Q: The target is the flagellar protein FlhE from Enterobacterales: MKRRVMAILALLPLMAQANDGAWSASARGPALSNAGVQASSQPLTASEKINGTMTLVYWRYELNGPAPAGLQARLCSSQRCVPLEGASGATRGLTNVSADEPLRFIFGVEGSGQLKRVLRVLNADVMVNYRGAQ

The starting binder is an antibody Fv: VH: EVQLVQSGAEVKKPGESLKISCKGSGYTFTDYYMGWVRQMPGEGLEWLGIINTLFLGKKYSPSFQGQVTISVDKSINTAYLHWSSLKASDTAMYFCARDLGIIFLSGRGGALLGPWGQGTLVTVSS VL: EIQMTQSPSTLSASVGDRVTITCRASQSISNYLAWYQQKPGKAPKLLIYKATTLQSGVPSRFSASGSGTEFTLTISGLQPDDFATYYCQQYYSSPTAFGQGTKVEIK

The two are predicted to dock like this:
């Protein structure tokens, strides 16, 4: 009885808990002078290789002043983007993207012409939760 | 499946206005640049221009600057090519083509094209 | 603006032949070059991107090489389906540009 229970418990931790985790990264955000074009952050990457897929991703960014009217932000993998509302939040829209895939923030203001003020994104941060490979 | 479906063939007279359309489906329309390519009868491919479907900024080939307008209605996933006054020299096949790569990877103007629409033949004759 | 020059303009070949098409850029475009195939009355189809990478679903008889200013597309063992017009395209900078095309005809 006890020896069989020990073997079962040893298998359970190795399969479930060893692979799940989180990583965080920060990058300077871009500057944007014109409507109609995109501005991207530097890539936000894990510090080590991870075998798994993303689940819940927390994000935030900081602007040098009030958000301009019509500002849109997105958080993107190489495969897809998710829209961001406000300056911080969480998303499951990157679920099943490879856990160590680099992420970038994309910023822009719809339209054309020069912005009244240069938009500067001072910081951009993510915390990526992931589930290990099964 | 990703599809770009263009409006039907047009027969027009010089001086008339025309707007042709390209509707995207099977993907997130605002994730990718949309481009337009012209092919005159028996000739090669000519890049007309490109639009950022999310933020609506446009770039045109210098050869076409001021001759046509590119636009998008992202609420119906549709791009447009518009002439205010057609010329006989506008007679051609017009293709829309999506950037193959997601919008942030296409910072060099999104010119890696695929998939393509079926084409719209525009004939302008007196 | 970057100009793209293809050679030859027309090429006559037989099934089974090995054919080579050359594309030359007026300045370095690194590896930002694509190759397209177009058949009469149809939209172009992407074959190669990043100068040498085959697009998914393209037969392995297509291959490409080059970087900087000189690029080649090679078809090894030409098939009936390969008689078409081929275009190179630089996507290094805006405005992007196509070569003038190379028509591959049956001999």
């Amino acid at each position: 009885m006890k020896r069989r229970v020990m073997a079962i418990l040893a298998l359970l931790p190795l399969m479930a808990q060893a692979n799940d985790g989180a990583w965080s990264a920060s990058a300077r955000g871009p500057a944007l002078s014109n409507a109609g074009v995109q501005a991207s952050s530097q890539p936000l990457t894990a510090s080590e290789k991870i075998n798994g897929t993303m689940t819940l991703v927390y994000w935030r960014y900081e602007l040098n002043g009030p958000a301009p009217a019509g500002l849109q932000a997105r958080l993107c993998s190489s495969q897809r983007c998710v829209p961001l509302e406000g300056a911080s939040g969480a998303t499951r829209g990157l679920t099943n993207v490879s856990a160590d895939e680099p992420l970038r923030f994309i910023f822009g203001v719809e339209g054309s012409g020069q912005l009244k003020r240069v938009l500067r994104v001072l910081n951009a941060d993510v915390m990526v939760n992931y589930r290990g490979a099964q | 499946e990703v599809q770009l479906v263009q409006s039907g063939a047009e027969v027009k007279k010089p001086g008339e206005s025309l707007k042709i359309s390209c509707k995207g489906s099977g993907y997130t329309f605002t994730d990718y640049y949309m481009g337009w390519v012209r092919q005159m009868p028996g000739e090669g491919l000519e890049w007309l221009g490109i639009i950022n479907t999310l933020f609506l900024g446009k770039k045109y080939s210098p050869s076409f600057q001021g001759q046509v307008t590119i636009s998008v209605d992202k609420s119906i996933n549709t791009a447009y090519l518009h002439w205010s006054s057609l010329k006989a020299s506008d007679t051609a096949m017009y293709f829309c083509a999506r950037d193959l790569g997601i919008i942030f990877l296409s910072g060099r103007g999104g010119a890696l094209l695929g998939p393509w629409g079926q084409g719209t033949l525009v004939t302008v004759s007196s | 603006e970057i100009q793209m020059t293809q050679s030859p303009s027309t090429l006559s070949a037989s099934v089974g032949d090995r054919v080579t098409i050359t594309c030359r850029a007026s300045q370095s475009i690194s590896n930002y070059l694509a190759w397209y195939q177009q058949k009469p009355g149809k939209a172009p189809k992407l074959l190669i991107y990043k100068a040498t990478t085959l697009q998914s679903g393209v037969p392995s008889r297509f291959s490409a090489s080059g970087s900087g200013t000189e690029f080649t597309l090679t078809i090894s063992g030409l098939q009936p389906d390969d008689f078409a017009t081929y275009y190179c395209q630089q996507y290094y900078s805006s405005p992007t540009a196509f070569g003038q095309g190379t028509k591959v005809e049956i001999k």

Where do they meet?

A: On several FlhE strands and neighboring loops. HC and LC mean the antibody's heavy and light chains, numbered sequentially, and unprefixed residues are the target's. In CDR-H1, HC D31 forms a salt bridge with R74. In CDR-H2, HC L54 rests against R74, and HC F55 lies among G36, Q38, Q72, F107 and G108. CDR-H3 reaches Q38, C76, S78 and I106, while framework HC K74 pairs with E110. All structures and outcomes here are computed, with no experimental confirmation.

Q: Is binding preserved in the candidate with HC D31Y and HC L56I?

A: No, it's predicted to be greatly reduced. Tyrosine removes the charge that pairs with R74, and isoleucine reshapes the side chain lying against E110. No reliable pose emerges, and either mutation could be responsible.

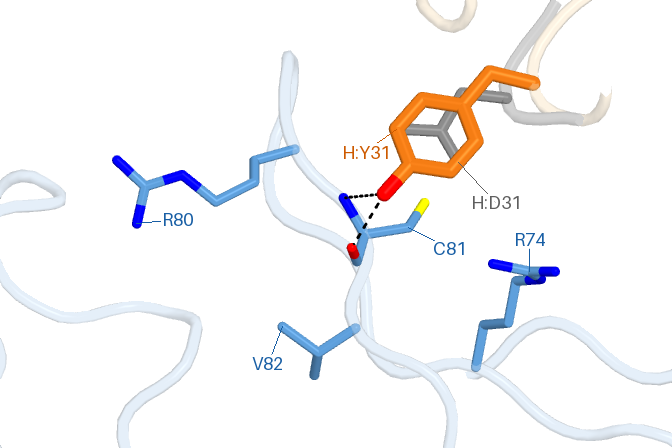
HC D31Y, with the old side chain gray, the new one orange, and target residues R74, R80, C81 and V82 blue. Throughout, dashed lines are the polar contacts of just the one model drawn; the text goes by what most predictions agree on, which may be fewer bonds.

Q: Would HC Y33Q with HC S106E be preferred over the starting design?

A: Yes, it's predicted to bind better and becomes the working design. HC Y33 only grazes Q38, and neither new residue holds a target contact. Nearby, HC I103 settles against S78 and HC L105 against Q38, so the benefit may come indirectly through CDR-H3.

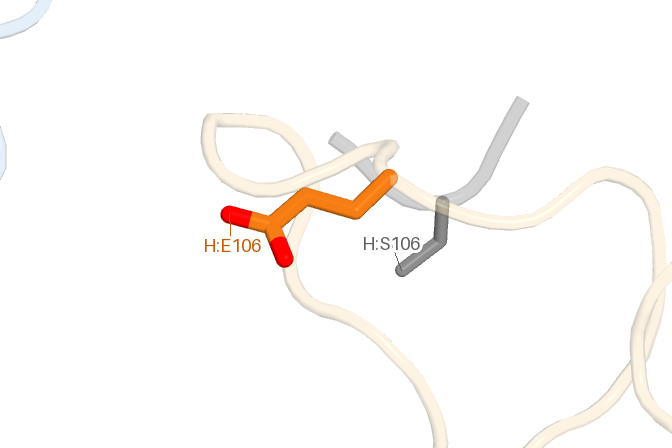
HC S106E, with the old binder laid onto the new pose and no target residue close enough to draw.

Q: Is HC L100T with HC L105G worth synthesizing for tighter binding?

A: Likely so: predicted binding improves, and both mutations join the working design. HC position 100 has no stable contact either way, while HC G105 trades leucine's packing against Q38 for a light touch on R104. HC I102 moves from Q38 and I106 toward Q79 and R80, and HC D31 gains C81. Glycine's flexibility may let the loop resettle, but neither mutation is tested alone.

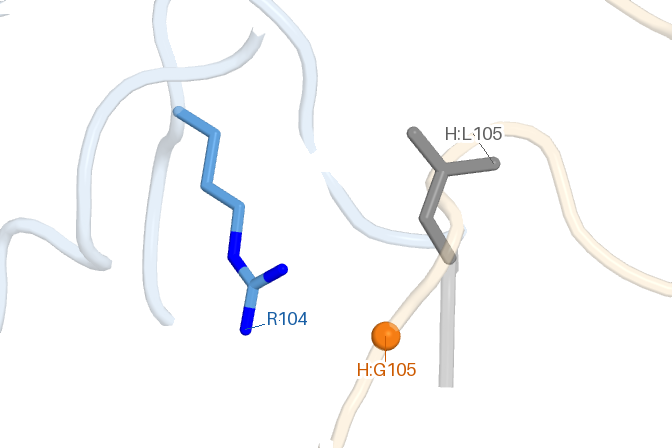
HC L105G beside R104, with the old binder laid onto the new pose.

Q: Does the candidate with HC F55V and HC I102T gain or lose affinity?

A: Neither; predicted affinity is about the same, so the working design stays. HC V55 keeps the backbone hydrogen bond to G111, loses Q38 and F107, and picks up V37. HC T102 gives up isoleucine's packing against Q79, R80 and C81. New contacts may compensate: HC N52 hydrogen-bonds to Q38, and HC L54 meets Q72.

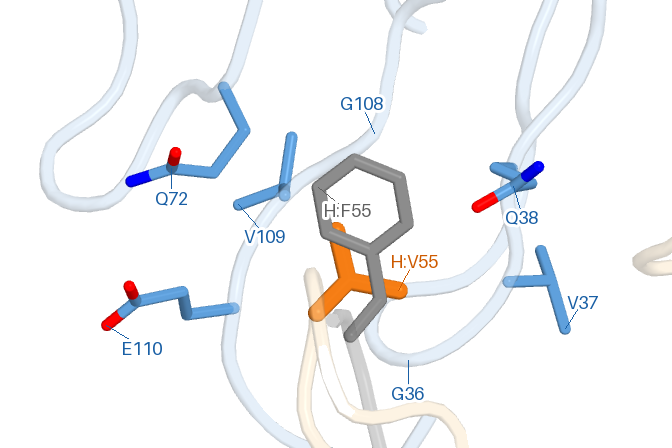
HC F55V among G36, V37, Q38, Q72 and G108.

Q: So if I introduce HC L54D and HC I102S, does binding go down?

A: Yes, it drops sharply in the prediction, leaving no dependable pose. Both mutations replace hydrophobic packing, against R74 and the Q79 to C81 stretch respectively, with polar groups. Since the previous candidate tolerates HC T102, suspicion leans toward HC L54D, even though aspartate might seem a natural partner for arginine.

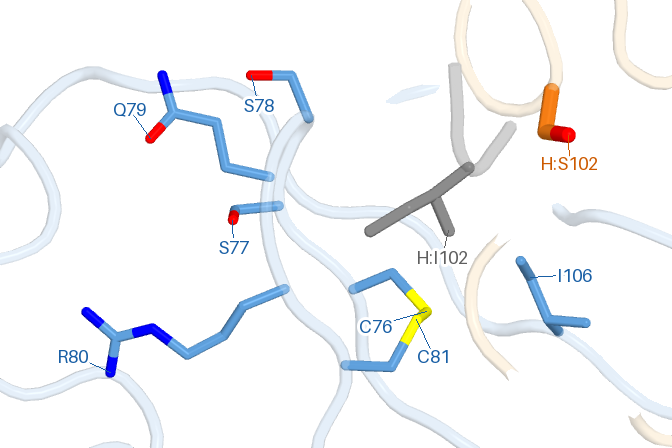
HC I102S near Q79, R80, C81 and I106, with the candidate laid onto the earlier pose.

Q: What's your best estimate for HC F55I with HC G105A: is binding strengthened, weakened or preserved?

A: Weakened, by this estimate. HC I55 gains V37 but loses F107 and E110, and HC A105 no longer brushes R104. Also gone are the HC G57 backbone bond to G36, HC L56's contact with E110 and HC D31's with C81. Valine is also beta-branched and is tolerated at HC position 55, so branching alone seems a poor explanation, and the alanine may contribute.

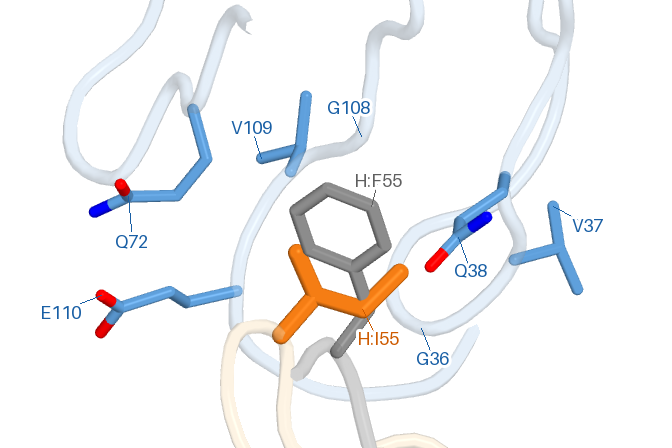
HC F55I among G36, V37, Q38, Q72 and E110.

Q: Is binding preserved with HC F55G and HC I103G?

A: No, predicted binding falls steeply, and the complex can't be placed with confidence. HC F55G strips away a ring that fits across the site, while HC I103G removes only glancing contacts with Q38, S40 and I106. The ring is plausibly the greater loss, though both glycines could loosen their loops.

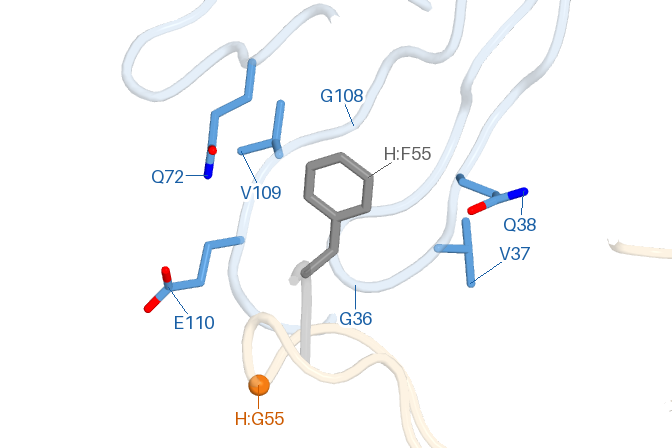
HC F55G near G36, Q38, Q72 and G108, with the candidate laid onto the earlier pose.

Q: Would HC F55Q with HC L56N be preferred over the working design?

A: No, the working design is expected to bind far better. Polar amides replace the aromatic ring and the leucine against E110. The resulting pose is uncertain, but the outcome suggests that this part of CDR-H2 needs nonpolar surface.

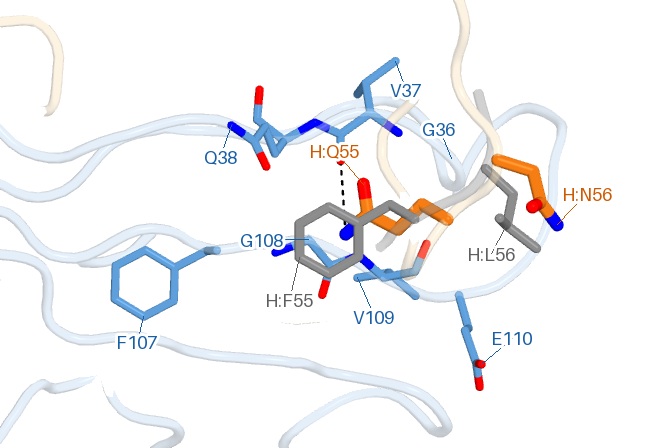
HC F55Q and HC L56N near G36, Q38, F107 and E110.

Q: Is HC Y32F with HC G57T worth making if I want tighter binding?

A: No, it's predicted to bind far worse, with no trustworthy pose. HC Y32 only skims Q79, whereas HC G57 bonds backbone to backbone with G36. That close approach may depend on glycine's small size or unusual backbone angles, making threonine the likelier problem.

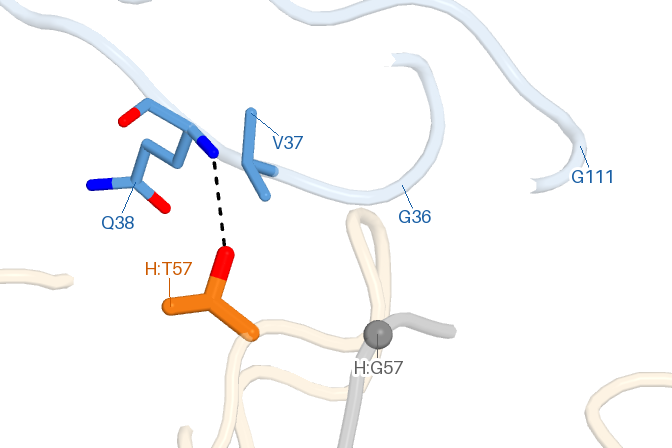
HC G57T near G36, V37, Q38 and G111.

Q: Tell me whether HC I103P with HC F104V gains or loses affinity.

A: It loses a great deal of predicted affinity. In the working design, both residues touch the target lightly around Q38. Now the pose shifts: HC P103 meets P43, HC V104 holds no contact, and HC I102 leaves Q79, R80 and C81. Proline's constrained backbone may redirect the loop.

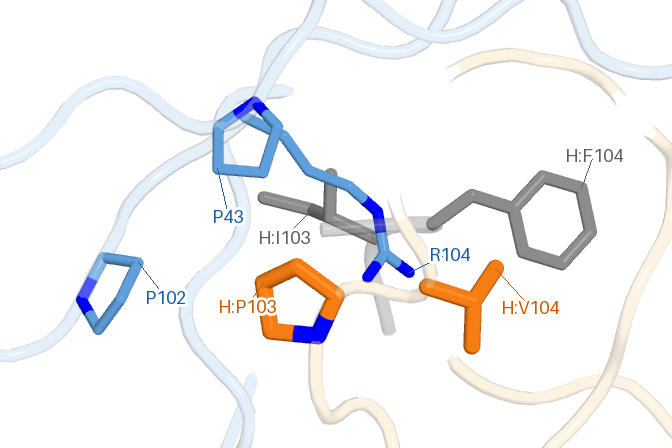
HC I103P and HC F104V near P43, P102 and R104, with the old binder laid onto the new pose.

Q: If I introduce HC T30K and HC I103P, does binding go down?

A: Yes, modelled binding drops heavily. HC position 30 goes from grazing R74 to bonding with it through the backbone, but lysine brings positive charge near an arginine. HC P103 has no lasting contact, and HC I102 again loses its packing. That loss is tolerated in the HC I102T candidate, so loop distortion or charge may matter more.

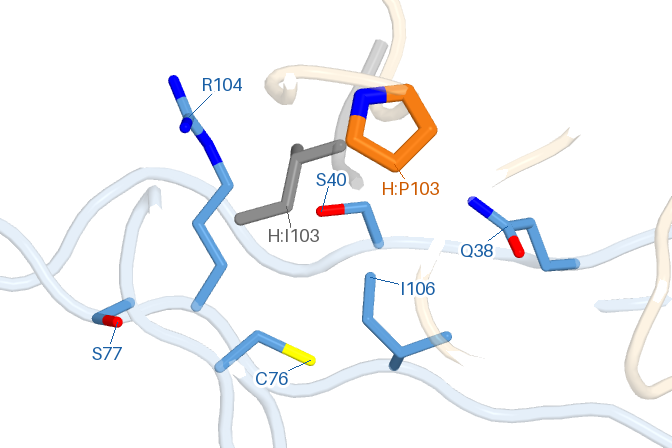
HC I103P near Q38, S40, R104 and I106.

Q: Would you estimate that HC T30N with HC Y32L strengthens, weakens or preserves binding?

A: Weakens it, by this prediction. HC N30 brushes R74 as threonine does, HC L32 loses a faint contact with Q79, and HC N52 gains the bond to Q38. These small changes don't explain the decline.

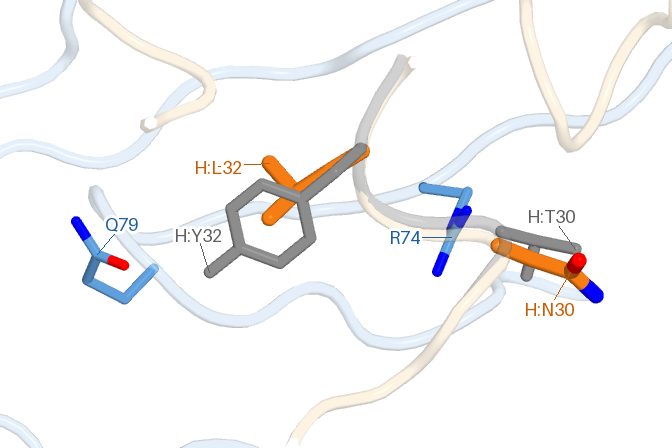
HC T30N and HC Y32L beside R74 and Q79.

Q: Is binding preserved with HC G57P alone?

A: No, computed binding is severely reduced, and no convincing pose remains. Proline lacks a backbone NH and restricts backbone angles, so it probably can't reproduce the shape that lets glycine pair with G36.

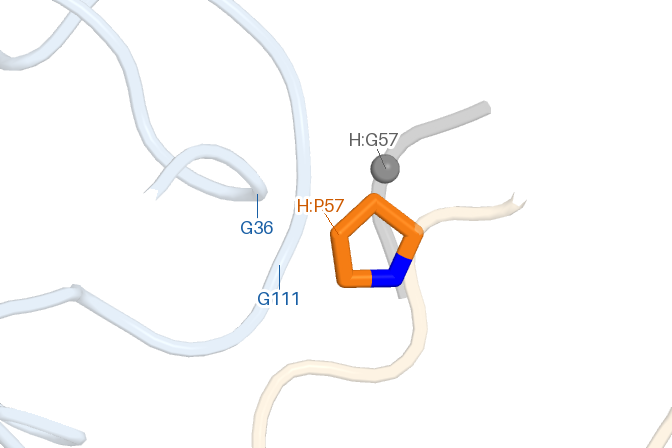
HC G57P beside G36 and G111.

Q: Would HC T30R be preferred for engaging the target?

A: No, the working design is predicted to bind much better. A light touch on R74 becomes a close encounter between positive charges. Repulsion is the likely cost, consistent with the HC T30K candidate, and a new salt bridge from HC E106 to R104 doesn't make up for it.

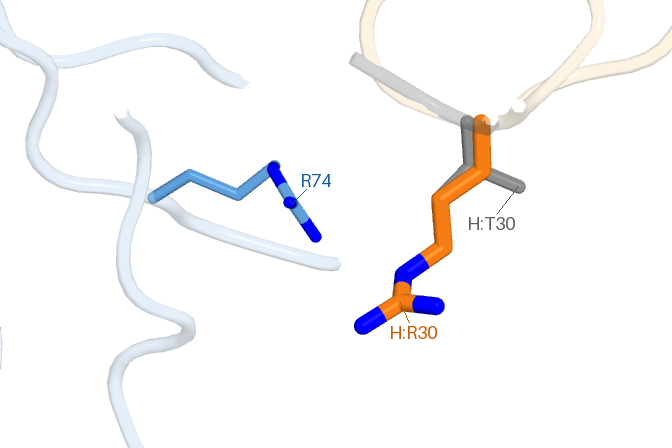
HC T30R beside R74.

Q: Is HC F55Y worth synthesizing for tighter binding?

A: Yes, likely worth it: predicted binding improves, and it enters the working design. Tyrosine keeps the G111 backbone bond and most of the ring's packing, losing E110 but adding V37 and R74. It also hydrogen-bonds to R74 and the backbones of Q72 and G108, suggesting that its hydroxyl satisfies polar groups phenylalanine cannot. The HC N52 bond to Q38 appears too, but poorer candidates share it.

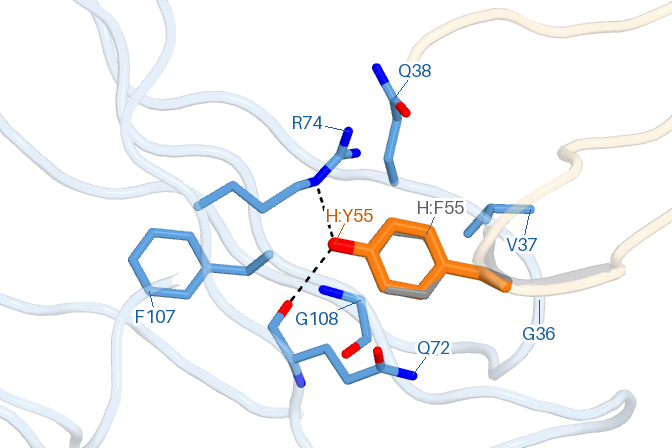
HC F55Y among G36, Q38, Q72, R74, F107 and G108.

Q: Which design is best overall?

A: The one carrying HC Y33Q, HC F55Y, HC L100T, HC L105G and HC S106E, with LC unchanged. It has a confidently modelled interface and is predicted to bind far better than the start.

Its sequence is: VH: EVQLVQSGAEVKKPGESLKISCKGSGYTFTDYQMGWVRQMPGEGLEWLGIINTLYLGKKYSPSFQGQVTISVDKSINTAYLHWSSLKASDTAMYFCARDTGIIFGEGRGGALLGPWGQGTLVTVSS VL: EIQMTQSPSTLSASVGDRVTITCRASQSISNYLAWYQQKPGKAPKLLIYKATTLQSGVPSRFSASGSGTEFTLTISGLQPDDFATYYCQQYYSSPTAFGQGTKVEIK

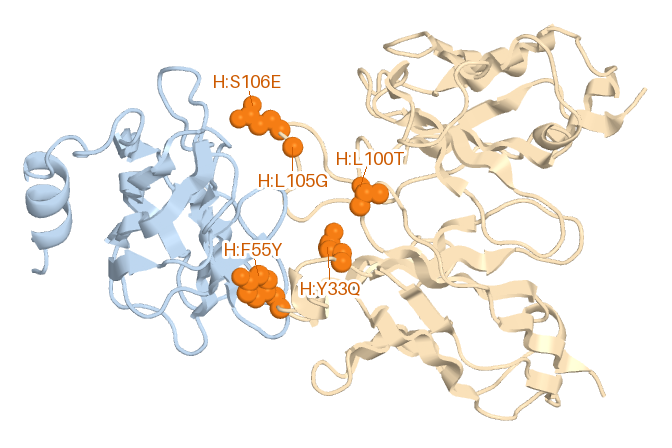
The whole final complex, with FlhE pale blue, the binder pale orange, and side chains that differ from the start as orange spheres.

Q: What does this target want from a binder?

A: The predictions favor an interface centered on CDR-H2. HC position 55 does best with tyrosine, combining broad packing with hydrogen bonds. Around it, they favor leucines at HC positions 54 and 56, against R74 and E110, and glycine at HC position 57 to pair with G36. Complementary charges flank this core: HC D31 for R74 and HC K74 for E110.

In CDR-H3, the favored design places hydrophobic HC I102 against C76 and Q79 to C81, HC I103 against R104 and HC F104 against Q38, followed by flexible HC G105. That loop's mutations all come in pairs, so individual preferences are less certain.

The predictions argue most directly against arginine at HC position 30 and proline at HC position 57. Paired mutations also caution against proline at HC position 103, removing the charge of HC D31, and swapping CDR-H2's packing side chains for glycine, aspartate or amides.